# Recognition of a Roadblock/LC7 protein by a helical minibinder

The target is a Roadblock/LC7 domain-containing protein from Streptomyces. Its site is a helical surface rich in alanine and glycine, bordered by charged residues, a strand and a loop.

Target sequence: MVPEAEAQDVLAELQRLRARVPLLSGALAASTDGLVLAHDTPGVEAEGVAALTAAALGVAIRMTDATGRSGFRELLVRGGTGYIATYAAGSSAVLTLLAEDRINVGRLHLEGRRAGTRIGELIDAALERAAHPAPPAHAPEPPTPRPGPLPRRT

Starting binder, 72 residues: SLTPEEIKRYRFRRVAIALFKEWRKAKATGKFRSEEDARAFLELIILALADRAGMTPSLLELYNELYREFVG

Here is the predicted structure of the unmutated complex.
Amino acid sequence: MVPEAEAQDVLAELQRLRARVPLLSGALAASTDGLVLAHDTPGVEAEGVAALTAAALGVAIRMTDATGRSGFRELLVRGGTGYIATYAAGSSAVLTLLAEDRINVGRLHLEGRRAGTRIGELIDAALERAAHPAPPAHAPEPPTPRPGPLPRRT
Amino acid sequence: SLTPEEIKRYRFRRVAIALFKEWRKAKATGKFRSEEDARAFLELIILALADRAGMTPSLLELYNELYREFVG
């Protein structure tokens, strides 16, 4: 679960990307299982795109495994009027960019990979903090007469 | 606080609803060649999601409930 503060940082990254890269019409960060983390997608239902992207990601991973090219990096779909490009964003998320047909595809990939890396770092760090909160004052087991255990490090 | 399975069910439900809504919109706007094609597509995308999440009896039951609600 990504906290609200980290979602705002991701949203800011999406907004900066769209301001920097001409012909980007949308940017969406989602978990690999299809939940929206942040989006700047005017005129597009972000939840639907995130869900479809998760399904597409599942098939793409199977294709890489089946062909000995294991590991998802990116997926580009060229539609009739533009592109849908999805990039790995750390271990738990993906970045999807919507672009007009005239965009320079080389720049799209360069910017998408760079933004995906930055967003993945934000999300992975947030998930790491959530998985390893400050140790409790007492042991996680039921209250006992024994002294509390030492904080665990992971 | 929610158990890991409750969180998984909640997350899957949200994604599945979004997919059913997209599917319904595509069907209503004539994007499928037939009822059979529309159903086959829906089953394919749900199986892809379930494969990643790990299909359980709880998630299968949830899918069936949503199917009845959205597809009839």
């Amino acid at each position: 679960m990504v906290p609200e503060a980290e979602a705002q940082d991701v949203l800011a990254e999406l907004q900066r990307l769209r301001a920097r890269v001409p012909l980007l019409s949308g940017a969406l960060a989602a978990s690999t299982d299809g939940l929206v983390l942040a989006h700047d997608t005017p005129g597009v239902e972000a939840e639907g795109v995130a869900a479809l992207t998760a399904a597409a990601l599942g098939v793409a991973i199977r294709m890489t495994d089946a062909t000995g090219r294991s590991g998802f990096r990116e997926l580009l779909v060229r539609g009739g009027t533009g592109y849908i490009a999805t990039y790995a964003a750390g271990s738990s998320a993906v970045l999807t960019l919507l672009a007009e047909d005239r965009i320079n595809v080389g720049r799209l990939h360069l910017e998408g990979r760079r933004a995906g890396t930055r967003i993945g770092e934000l999300i992975d760090a947030a998930l790491e903090r959530a998985a390893h909160p400050a140790p409790p004052a007492h042991a996680p087991e039921p209250p006992t007469p024994r002294p509390g255990p030492l904080p665990r490090r992971t | 606080s929610l158990t890991p399975e409750e969180i998984k069910r909640y997350r899957f439900r949200r994604v599945a609803i979004a997919l059913f809504k997209e599917w319904r919109k595509a069907k209503a706007t004539g994007k499928f060649r037939s009822e059979e094609d529309a159903r086959a597509f829906l089953e394919l995308i749900i199986l892809a999601l379930a494969d990643r999440a790990g299909m359980t009896p709880s998630l299968l039951e949830l899918y069936n409930e949503l199917y009845r609600e959205f597809v009839g």

Every structure and change in binding described here comes from computer evaluation of predicted interfaces, with nothing measured. Each mutant is made from, and compared with, the best design so far, called the parent.

## The helical face and its surroundings

The first mutant combines L19F, E22L and D51N. In the starting binder, L19 rests on target A51 and L52, E22 lies against target G48, and D51 forms a salt bridge with target R62. I'd call this set a winner for predicted binding. F19 touches only target L52, L22 spans G48 and L52, and N51 has no stable partner. Leucine plausibly suits this nonpolar patch better than glutamate, though no single mutation can take the credit. All three are carried forward.

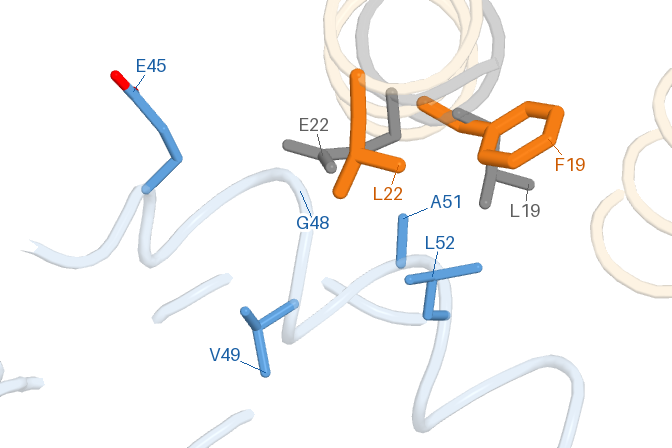
E22L and L19F near target G48, A51 and L52, with old side chains gray, new ones orange and target residues blue. In every panel, a dashed line is a polar contact in that particular model; the text counts only contacts that most of the models share.

S1G, R39E and T56N alter two binder loops and helix 2, at positions without lasting target contacts. Predicted binding strength seems far lower than the parent's. The new residues also stay clear of the target, yet binder V15 loses target A51, and I45 and A48 lose target A55. Any effect is presumably indirect.

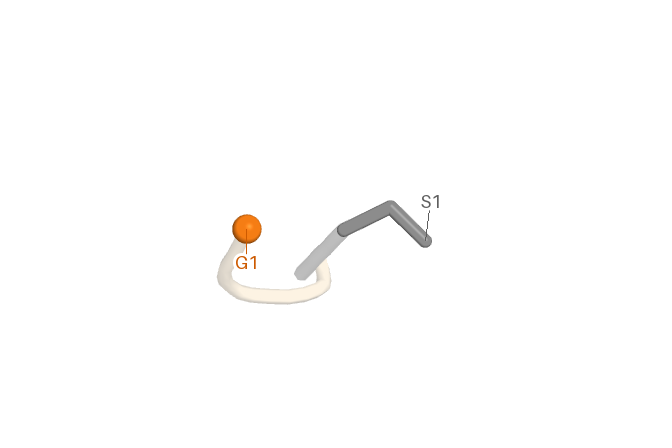
S1G, with no target residue close enough to draw.

E43D, A53F and S58D come next. Of the original residues, only binder A53 reaches the target, grazing D33. It seems that this mutant binds less strongly than the parent in the model. F53 settles against target D33 and binder N51 hydrogen-bonds to R62, but I45 and L49 lose target A55 and A51, respectively. The lost packing may outweigh the gains, though the contacts do not settle this.

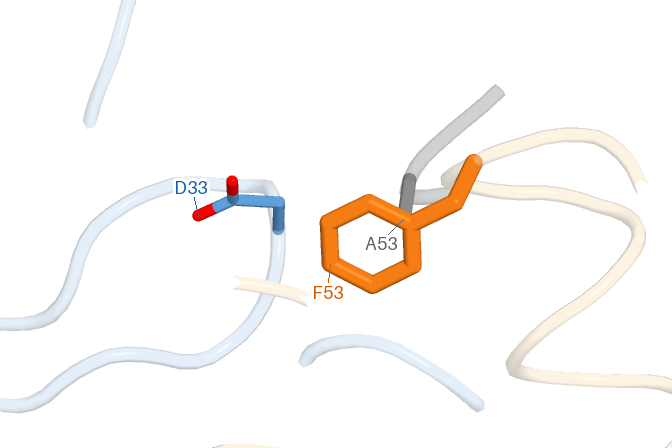
A53F beside target D33, with the old binder laid onto the new pose.

A18L, F41M and A53S replace residues that respectively lie against target E47, brush L52 and graze D33. The set is predicted to impair binding severely. No reliable placement of the binder emerges. Leucine may be too large for position 18, which sits close to the target helix.

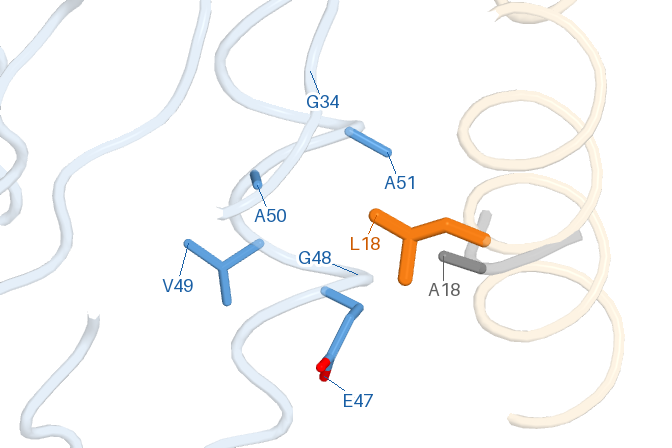
A18L on the parent's pose, near target E47, G48 and A51.

V15K, F19M and A48L alter the middle of the interface, where V15 nestles among target G34, L35 and A51, F19 meets L52, and A48 meets A55. I'd call this mutant a heavy loser for predicted binding. Its bound arrangement is uncertain, but burying a lysine charge in valine's nonpolar niche is a likely cost.

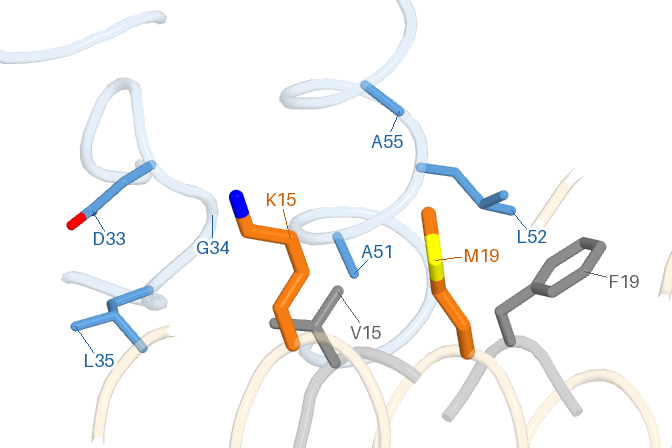
V15K and F19M with target G34, L35, A51 and L52.

## The target's D33 loop and the adjoining helix

R11I accompanies A18Y and L22Y. Binder R11 hydrogen-bonds to target S31, pairs with D33 and leans on L35, while A18 and L22 cover target E47, G48 and L52. Computed binding strength seems far below the parent's. The model finds no convincing complex. Isoleucine cannot supply arginine's polar bonds, and the tyrosines may crowd the target helix.

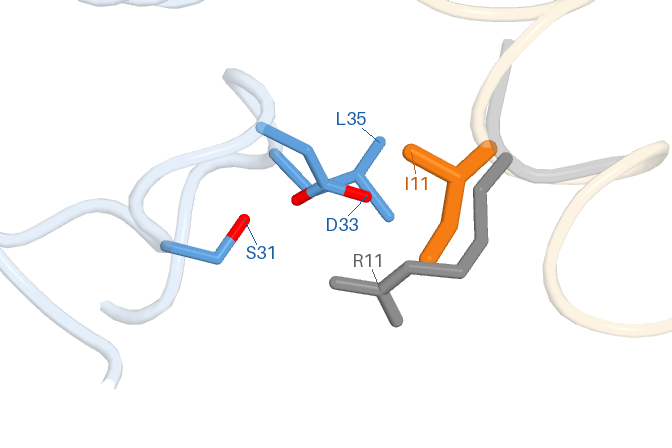
R11I on the parent's pose, beside target S31, D33 and L35.

R11H, A18R and L49V change the same arginine, the alanine on target E47 and the leucine on target A51. It seems that the modelled mutant binds much less strongly than the parent. Its position is unresolved. Histidine, shorter and mostly uncharged, probably makes a poor partner for target D33, and offering E47 an arginine does not rescue the set.

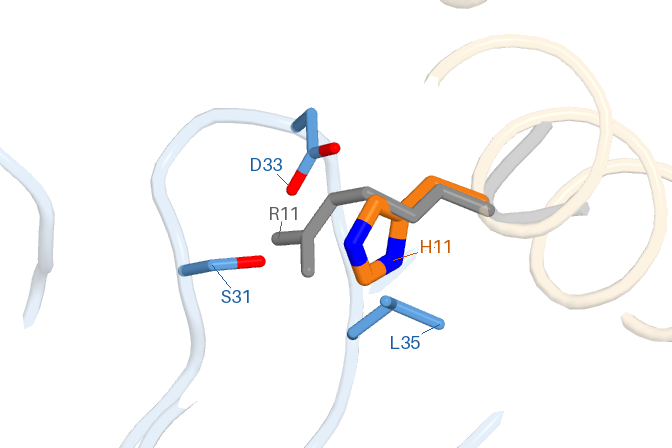
R11H overlaid on the parent's pose, with target S31, D33 and L35.

R11M, L22T and I45E replace the binder's contacts with the D33 loop, with target G48 and L52, and with target A55. Together they are expected to weaken binding greatly. No dependable structure results. Methionine keeps much of arginine's length without its charge, while glutamate may bring a charge onto nonpolar A55.

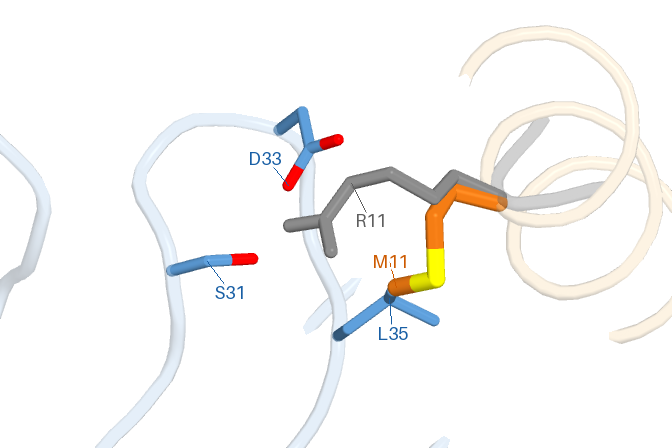
R11M placed on the parent's pose, near target S31, D33 and L35.

R11M next joins V15F and F19I, along the face of binder helix 1 that runs from target D33 past G34 and A51 to L52. I'd call the combination a loser by a wide predicted margin. Its contacts cannot be assigned with confidence. Besides the missing arginine charge, phenylalanine may overfill the space that valine occupies.

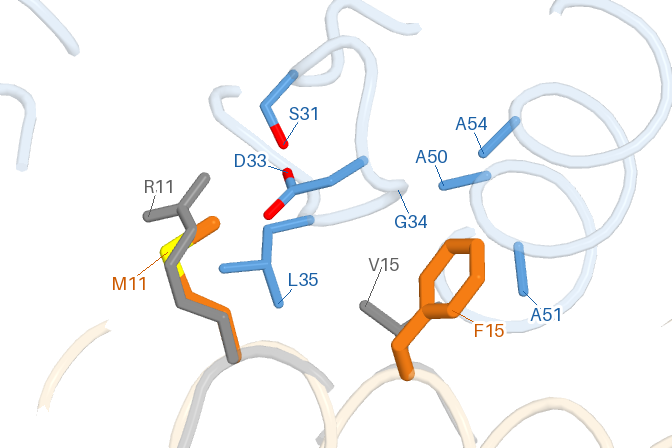
V15F and R11M on the parent's pose, with target D33, G34, L35 and A51.

## The rim of the interface

S1G, R33A and L44F change binder residues that have no persistent target partner. Predicted binding strength seems about level with the parent's, and the parent is retained. The binder shifts, and F44 just reaches target V59. These peripheral positions appear tolerant, which suggests that S1G alone does not explain the earlier loss with R39E and T56N.

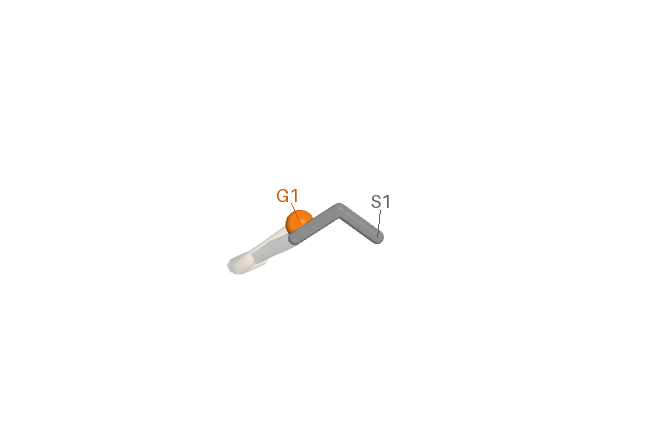
S1G, with no target residue within drawing distance.

R14E, A18E and A48L replace residues resting on target L35, E47 and A55, respectively. It seems that this mutant binds far more weakly than the parent in the prediction. E14 only skims L35, E18 sits close to the like charge of target E47, and L48 reaches both A55 and V59. Repulsion between the glutamates probably contributes, and the extra packing does not compensate.

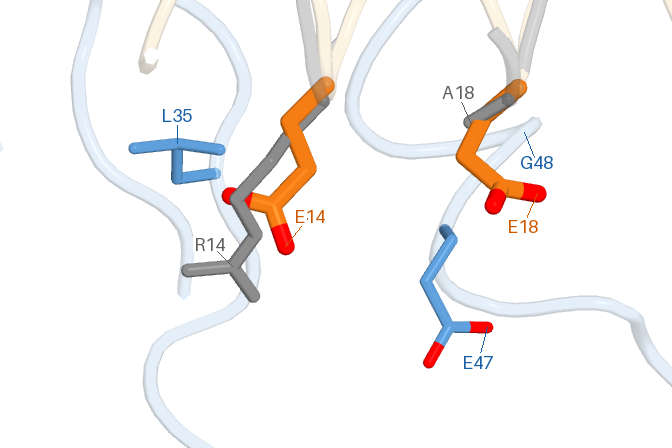
A18E and R14E beside target L35, E47 and G48.

## Binder helices 1 and 2 across the site

R11M, I45V and L49F alter the partner of target D33 and the helix 2 residues on target A55 and A51. They probably impair binding sharply, by the computed comparison. The binder finds no trustworthy placement. Loss of the salt bridge could be compounded by reshaped packing on the target's alanines.

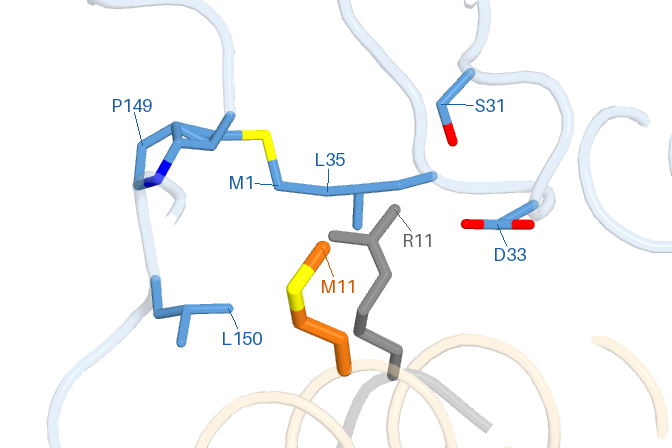
R11M with target S31, D33 and L35, and nearby M1, P149 and L150.

In the mutant R11M, V15N and R52V, the first two positions face the D33 loop. Binder R52 hydrogen-bonds to the backbone of target T32 and lies across D33 and A54. I'd call this a major loser for modelled binding. The complex is poorly defined. Removing both arginines near an aspartate may be costly, as may making position 15 polar.

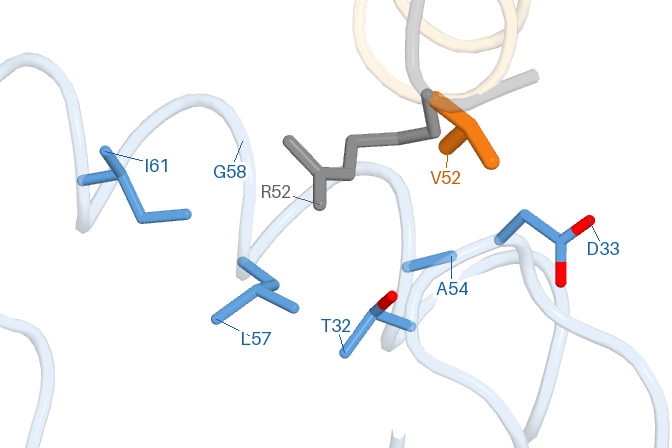
R52V on the parent's pose, near target T32, D33, A54 and L57.

R11Y, L22H and K25Y replace the arginine at target D33, the leucine over target G48 and L52, and a lysine paired with target E45. Expected binding strength seems much lower than the parent's. No clear binding mode appears. Tyrosine can preserve neither salt bridge, which is a plausible cause.

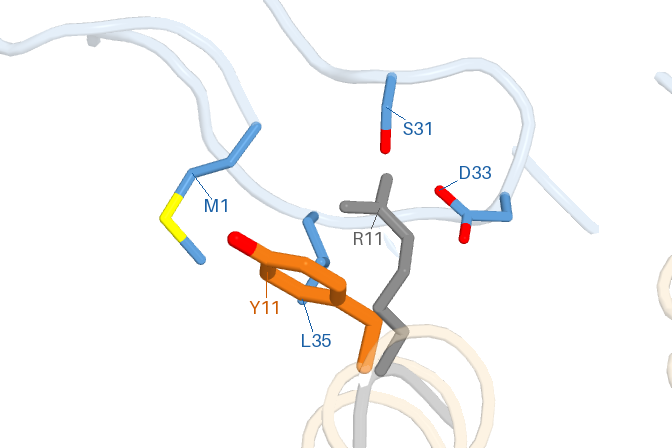
R11Y on the parent's pose, with target M1, S31, D33 and L35.

E43D and A53F return, now with R52I. Binder E43 has no regular partner, R52 engages target T32, D33 and A54, and A53 grazes D33. It seems that this mutant binds more strongly than the parent in the model, and it becomes the new parent. I52 gives up the backbone hydrogen bond but still covers target D33 and A54, F53 rests on D33, and N51 bonds to R62. Binder F19 regains target A51, while I45 and L49 lose their packing.

The earlier mutant with E43D and A53F shows similar contact changes but fares worse, so the difference lies in adding R52I, omitting S58D, or both. A compact hydrophobic residue may fit better beside target A54.

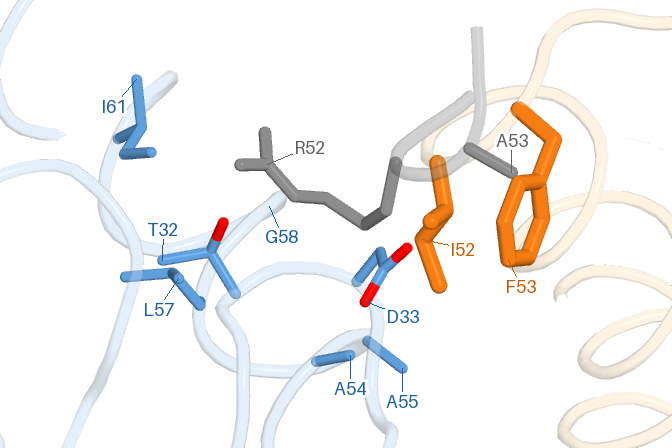
R52I and A53F with target T32, D33, A54, L57 and G58.

F19R, K25V and F53L replace the ring on target A51 and L52, the lysine paired with E45, and the ring on D33. The set probably causes a large loss of predicted binding. Its geometry remains undetermined. Arginine would put a charge on a nonpolar patch, and valine cannot keep the salt bridge.

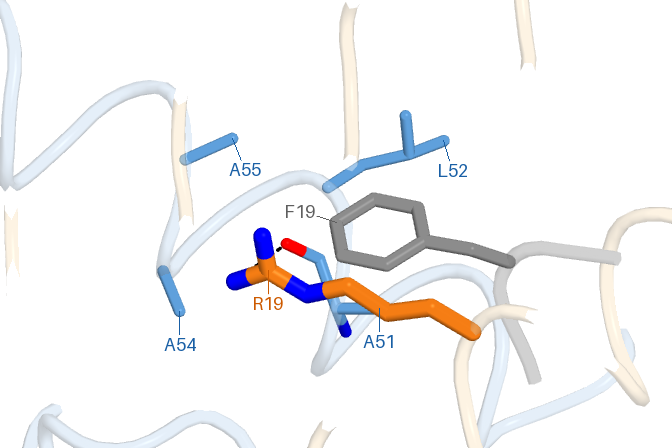
F19R near target A51, L52, A54 and A55.

A18T, L22D and N51V change residues that respectively touch target E47, cover G48 and L52, and hydrogen-bond to R62. I'd call this mutant a substantial loser for predicted binding. T18 keeps E47, D22 scarcely reaches G48, and V51 trades the hydrogen bond for contact with target G58. Binder F41 and A48 also lose target L52 and A55. Uncovering L52 and placing a carboxylate nearby is a likely penalty.

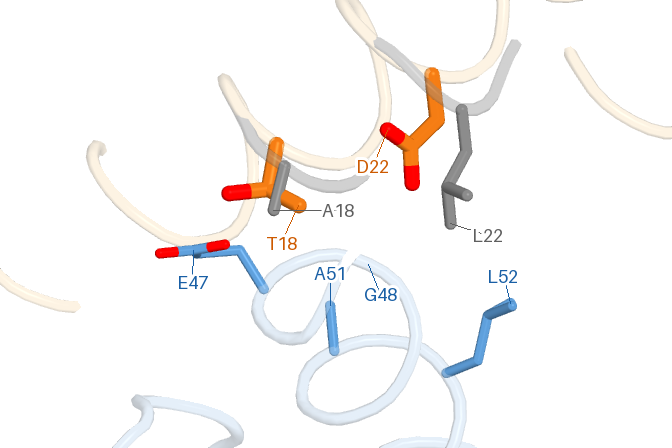
A18T and L22D with target E47, G48, A51 and L52.

## What the target wants from a binder

The best design carries L19F, E22L, E43D, D51N, R52I and A53F. It is predicted to bind far better than the starting binder, with a confidently modelled interface.

Final sequence: SLTPEEIKRYRFRRVAIAFFKLWRKAKATGKFRSEEDARAFLDLIILALANIFGMTPSLLELYNELYREFVG

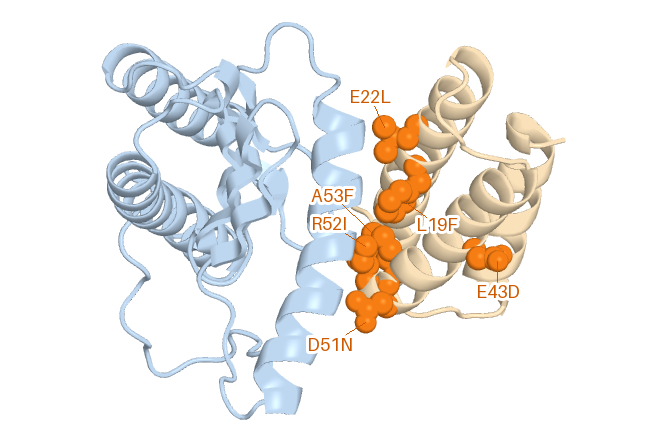
The final complex, with the target pale blue, the binder pale orange and side chains that differ from the start as orange spheres.

The predictions favor a nonpolar center with polar partners at its edges, although every mutant carries several changes and individual roles remain inferences. On binder helix 1, they favor arginine at 11 for target S31 and D33, R14 against L35, and lysine at 25 for E45. Between these, compact V15 and A18 fit close to the target, while hydrophobic F19 and L22 cover G48, A51 and L52.

On helix 2, they favor F41 on target L52, a small A48 on A55, N51 as a hydrogen-bond partner for R62, and hydrophobic I52 and F53 beside D33. They disfavor combinations that remove R11, enlarge positions 15, 18 or 48, put charges into the nonpolar center, or set an acidic side chain against target E47.